Student: The target is a DUF6673 domain-containing protein: MLKIREYEFDFDISAPGDLEKYLHSCEVMAEKEKLAPKMPTDVQDPQYMQDYYKWLSAYCKILTDWIDDVLGDGACNKLLGPKTSLSGLMNVYDDISEAATAQGNAIGQHIRKYMPNRATRRKVKVQK

The starting nanobody, numbered sequentially along its chain, is: EVQLVESGGGLVQAGGSLRLSCVASGITINNYGFAWYRQPPGNERDWVATIFGRRTQYADSVKGRFTVSRDNAKNTLYLQMNSLEPEDTATYYCWDVFNFIWGQGTLVTVSS

All structures and binding effects here are computed predictions, plausible perhaps, but not measured.

What happens when the binder takes Asn30 to Arg, Asn31 to Gly and Gly53 to Ser?

Tutor: The calculation favors this variant, so it becomes the template, the design that further mutations build on. Asn30 only grazes the target's Asn91, whereas the long, positive Arg30 hydrogen-bonds to it and forms salt bridges with target Asp95 and Glu98. Gly31 gives up hydrogen bonds to target Asn91 and Asp94, but Ser53 picks up Asp94. The mutations arrive together, so none earns sole credit.

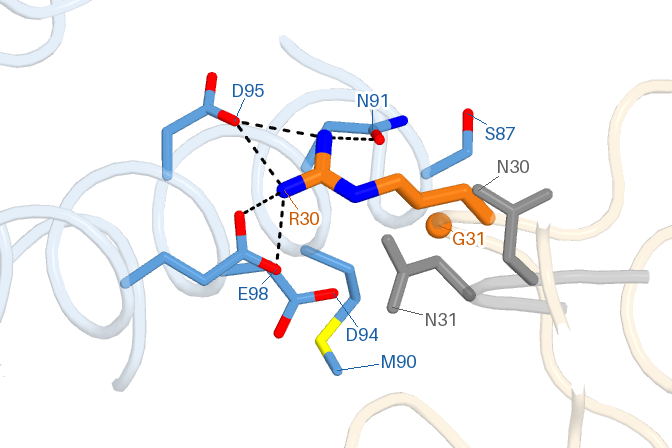
Asn31 to Gly and Asn30 to Arg, with old side chains gray, new ones orange, and target residues including Asn91, Asp95 and Glu98 blue. Dashes in these pictures mark polar contacts in a single prediction; the text follows the consensus of the predictions, so the two can differ.

Student: What about Arg30 to Gln with Ser53 to Ile?

Tutor: That is a large predicted loss. Neutral Gln30 cannot keep the salt bridges. Ile53 finds hydrophobic contact with target Tyr59, Leu63, Met90 and Tyr93, but has no hydroxyl for Asp94. The added contact apparently cannot replace the polar links.

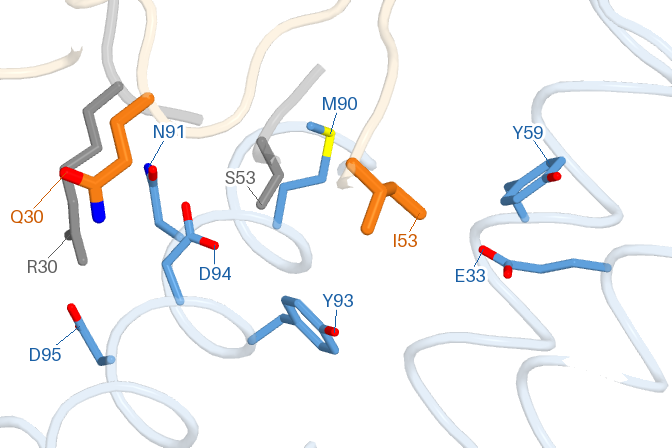
Ser53 to Ile and Arg30 to Gln, with target Tyr59, Met90, Asp94 and Asp95.

Student: And Tyr32 to Trp?

Tutor: The prediction is about level, and the template stays. Either ring rests against the target's Ser87, so the larger one finds no new partner.

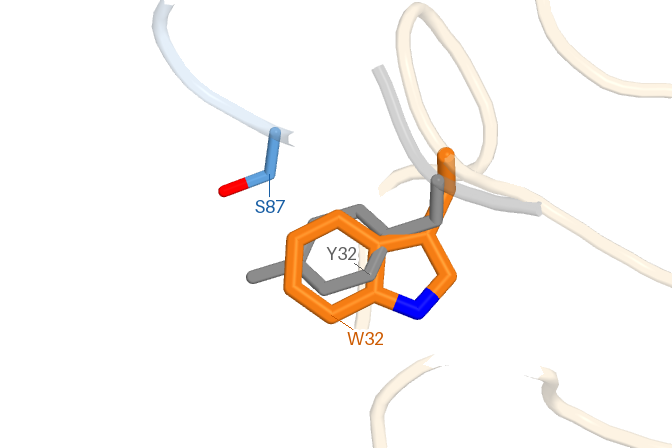
Tyr32 to Trp beside target Ser87.

Student: How do Thr50 to Ser, Phe98 to Leu and Phe100 to Trp fare?

Tutor: They are disfavored by the calculation. The smaller Ser50 loosens contact with target Met39, and Leu98 no longer reaches target Ser87. Trp100 adds a hydrogen bond to target Tyr52, while the binder's Arg30 and Ser53 lose theirs. The losses may outweigh that addition.

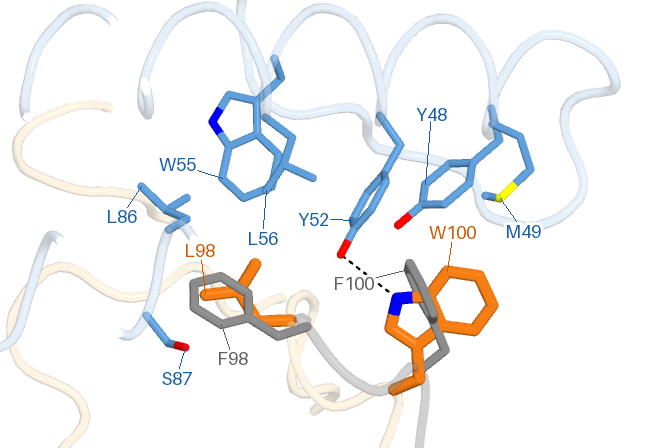
Phe98 to Leu and Phe100 to Trp, with target Met49, Tyr52, Trp55 and Leu86.

Student: Arg30 to Ile with Arg55 to Tyr?

Tutor: The calculation strongly disfavors the pair. Ile30 lies against target Asp94 without a charge to offer, and Tyr55 replaces a salt bridge to target Glu33 with a hydrogen bond. Either mutation could contribute, since both remove charge pairing.

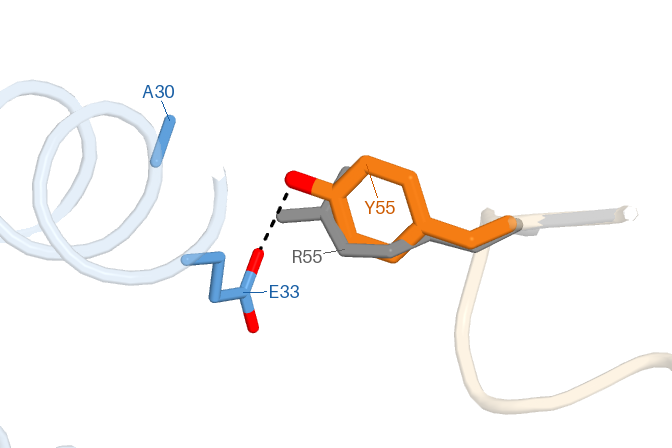
Arg55 to Tyr near target Ala30 and Glu33, with the old binder overlaid on the new pose.

Student: What do Arg30 to Lys and Phe100 to Met do?

Tutor: They give a predicted loss. Lys30 retains target Asp95 but loses Glu98 and Asn91, while Met100 keeps phenylalanine's partners, target Met49 and Tyr52. Arginine's broad guanidinium group may matter beyond its charge, though the missing ring could also cost something.

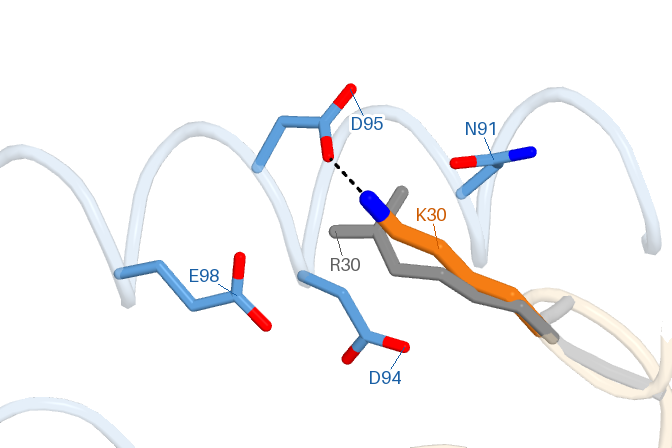
Arg30 to Lys, with target Asn91, Asp94, Asp95 and Glu98.

Student: How about Tyr32 to His and Gly33 to Ala?

Tutor: This is a predicted gain, and both enter the template. His32 touches target Ser87 more lightly than tyrosine, and Ala33 brings a methyl group to the edge of target Met39. The binder's Gly31 backbone now hydrogen-bonds to Ser87, so the benefit may lie in how the loop settles.

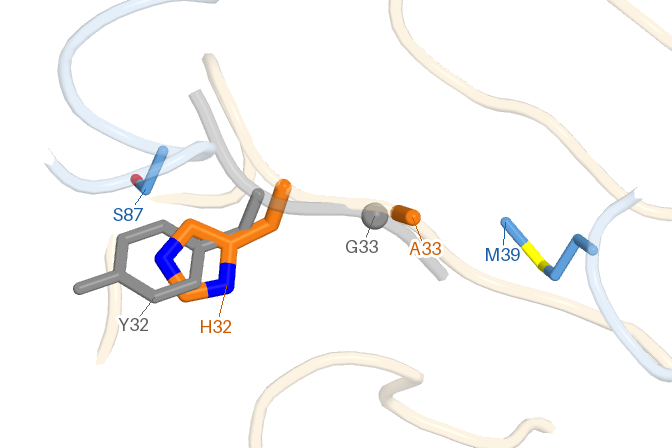
Tyr32 to His and Gly33 to Ala, with target Met39 and Ser87.

Student: And Gly31 to Thr?

Tutor: On its own it causes a large predicted loss. Thr31 meets target Asn91, but the backbone bond to target Ser87 disappears. Threonine branches close to the backbone and may resist the loop shape that bond needs.

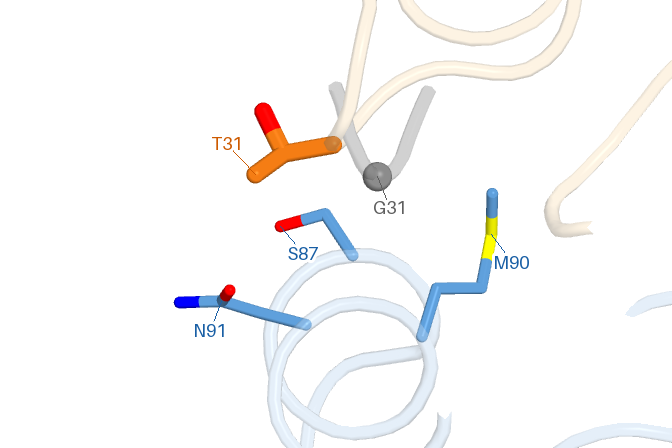
Gly31 to Thr, with target Ser87, Met90 and Asn91.

Student: What comes of His32 to Gln, Ala33 to Trp and Arg55 to His?

Tutor: The variant is heavily disfavored. Gln32 hydrogen-bonds to target Ser87, and His55 trades the bridge with target Glu33 for contact with Tyr93. Trp33 reaches a hydrophobic target patch including Trp55 and Leu86, both of which the binder's Phe52 loses. The bulky ring may be displacing its neighbor.

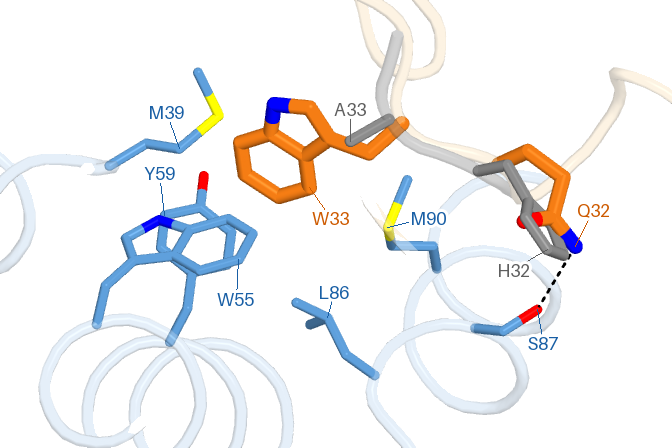
Ala33 to Trp and His32 to Gln, with target Met39, Trp55, Leu86 and Ser87.

Student: Gly31 to Arg, Trp95 to Val and Phe100 to Gln?

Tutor: The predicted loss is large. In the template, Gly31 bonds to target Ser87, Trp95 covers target Val43, and Phe100 meets target Tyr48, Met49 and Tyr52. The variant cannot be placed reliably, so there are no new contacts to explain the result.

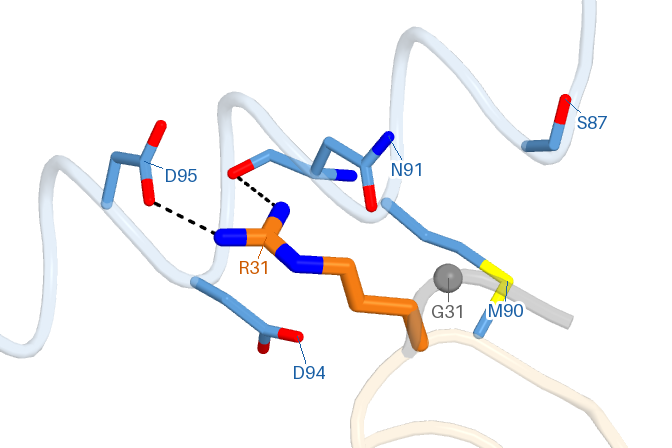
Gly31 to Arg, with target Ser87, Asn91 and Asp94.

Student: What about Gly31 to Asn, Ser53 to Gly and Val97 to Leu?

Tutor: The calculation disfavors them. Asn31 bonds to target Asn91 instead of Ser87, and Gly53 loses the bond to target Asp94. Leu97 stays against target Met39 but meets Tyr52 through a backbone hydrogen bond instead of packing. Their separate effects are unresolved.

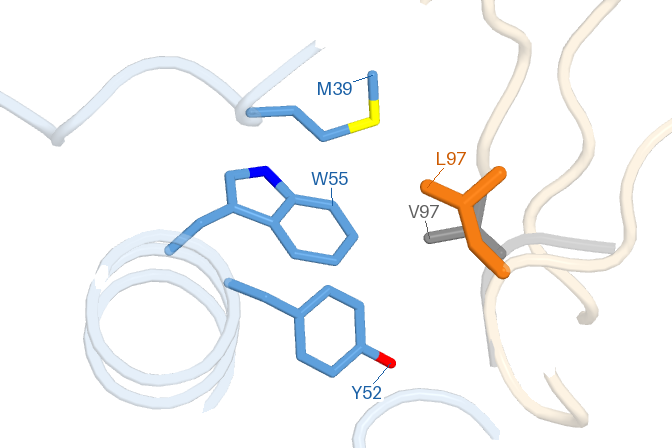
Val97 to Leu, with target Met39, Tyr52 and Trp55.

Student: And Gln57 to Leu?

Tutor: There is essentially no predicted change, so Gln57 stays. It only skims the target's Lys38, and leucine finds no lasting partner, suggesting a peripheral position.

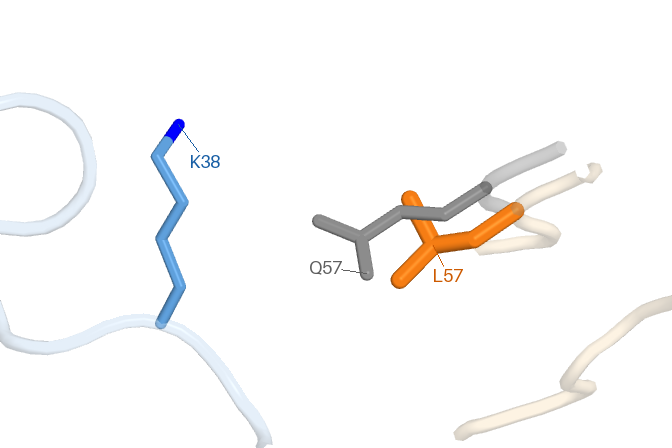
Gln57 to Leu, with target Lys38.

Student: How do Gly31 to His, Arg55 to Phe and Trp95 to Met compare?

Tutor: They come out about even and are not kept. His31 preserves the backbone bond to target Ser87 and adds a bond to Asn91. Phe55 exchanges a salt bridge for packing across target Met29, Glu33, Tyr59 and Leu63, while Met95 largely lets go of target Val43. Gains and losses may cancel.

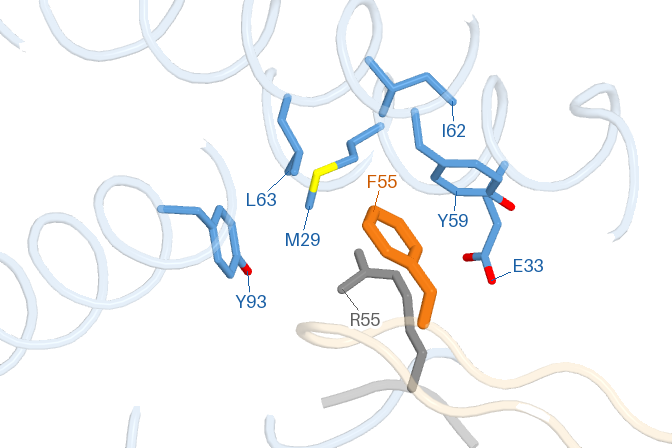
Arg55 to Phe, with target Met29, Glu33, Tyr59 and Leu63.

Student: Gly31 to Thr with Val97 to Met?

Tutor: That is strongly disfavored by the calculation. Thr31 again lacks the backbone bond to target Ser87, while Met97 keeps target Met39 and makes a backbone bond to Tyr52. Threonine alone gives a large predicted loss, so methionine need not be responsible.

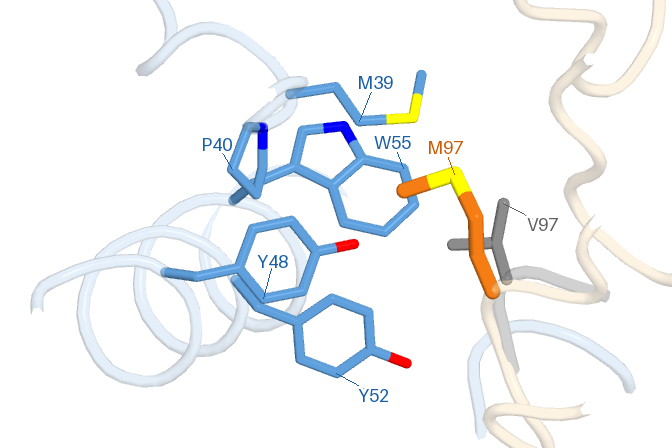
Val97 to Met, with target Met39, Tyr52 and Trp55.

Student: What about Arg30 to Leu and Arg54 to Asn?

Tutor: The result is a predicted loss. Leu30 forfeits the bridges to target Asp95 and Glu98, and Asn54 leans on target Tyr93 instead of bonding to Ser97. This fits the acidic patch preferring arginine, without isolating that effect.

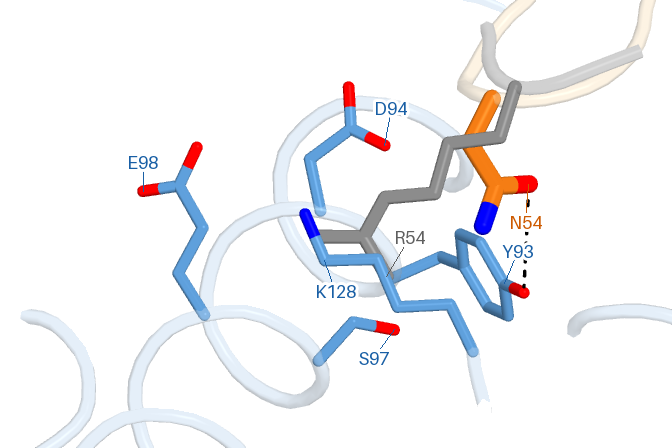
Arg54 to Asn, with target Tyr93 and Ser97.

Student: And Arg55 to Ile?

Tutor: The calculation favors it, and it joins the template. Ile55 gives up the salt bridge but nestles against target Glu33 and Tyr59. The binder's Arg54 leaves target Ser97 to bridge Glu33, and Arg30 adds a bridge to target Asp94. Plausibly, the binder gains nonpolar contact while a neighbor takes over the charge pairing.

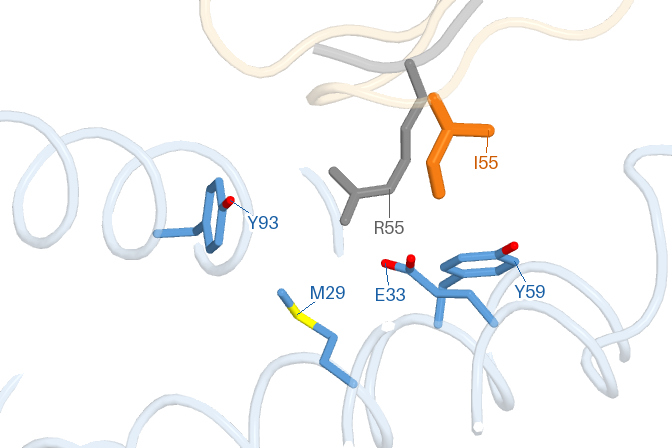
Arg55 to Ile, with target Met29, Glu33, Tyr59 and Tyr93.

Student: What does Phe52 to Val do?

Tutor: It brings a predicted loss. Val52 still meets target Trp55 and Tyr59 and even adds Met90, so its own contacts do not explain this. Losing the aromatic surface may matter, as may the loss of binder Arg30's bridge to target Asp94.

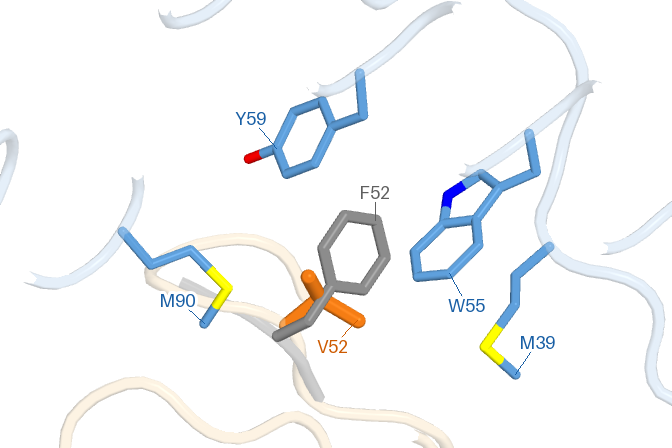
Phe52 to Val, with target Trp55, Tyr59 and Met90.

Student: And Ile55 to Tyr?

Tutor: Tyrosine is disfavored. Both side chains contact target Glu33 and Tyr59, but binder Arg30 loses its bridge to target Asp94. The larger ring may subtly alter the fit, though the contacts leave this uncertain.

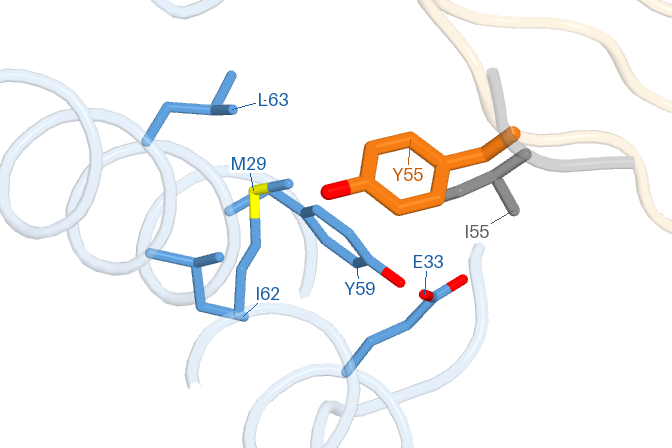
Ile55 to Tyr, with target Met29, Glu33 and Tyr59.

Student: How about Trp95 to Asp, Phe98 to Arg and Phe100 to Val?

Tutor: Together they give a large predicted loss. The template's aromatic rings cover target Val43, Met49, Tyr52, Trp55, Leu86 and Ser87. None of the replacements holds a steady contact, and the binder shifts position. Charged or smaller side chains probably suit this mostly hydrophobic surface poorly.

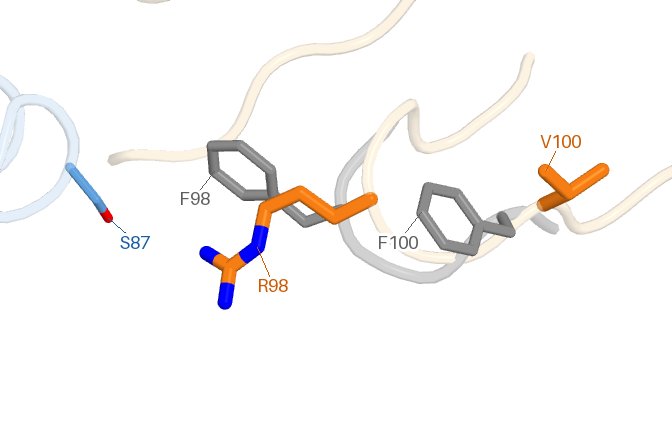
Phe98 to Arg and Phe100 to Val, with target Ser87 and the old binder overlaid on the new pose.

Student: Which design comes out best overall?

Tutor: The one carrying Asn30 to Arg, Asn31 to Gly, Tyr32 to His, Gly33 to Ala, Gly53 to Ser and Arg55 to Ile. It shows a large predicted gain over the start, with a confidently modelled interface. Its sequence is: EVQLVESGGGLVQAGGSLRLSCVASGITIRGHAFAWYRQPPGNERDWVATIFSRITQYADSVKGRFTVSRDNAKNTLYLQMNSLEPEDTATYYCWDVFNFIWGQGTLVTVSS

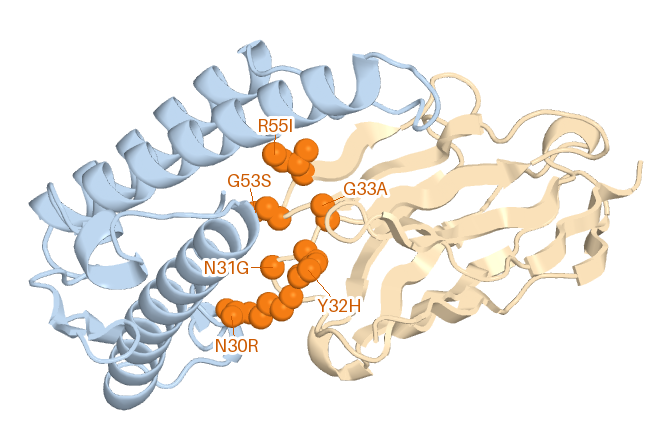
The final complex, with the target pale blue, the binder pale orange and side chains that differ from the start as orange spheres.

Student: So what does this target want from a binder?

Tutor: The predictions favor arginine at binder position 30, facing target Asp94, Asp95 and Glu98, and a residue at 31, such as glycine, that allows the backbone bond to target Ser87. His32 and Ala33 are favored as a pair. In CDR2, they favor aromatic Phe52 against target Trp55 and Tyr59, small Ser53, and aliphatic Ile55, with Arg54 pairing with target Glu33.

The binder's hydrophobic Trp95, Val97, Phe98 and Phe100 cover target Val43, Met39, Met49, Tyr52, Trp55 and Leu86, supported by Thr50 on target Met39 and by framework Tyr37 and Trp47 on target Thr41. The predictions argue against threonine at 31, valine at 52 and tyrosine at 55. On the evidence of combined mutations, they also discourage replacing Arg30, crowding position 33, or stripping CDR3 of its aromatic rings.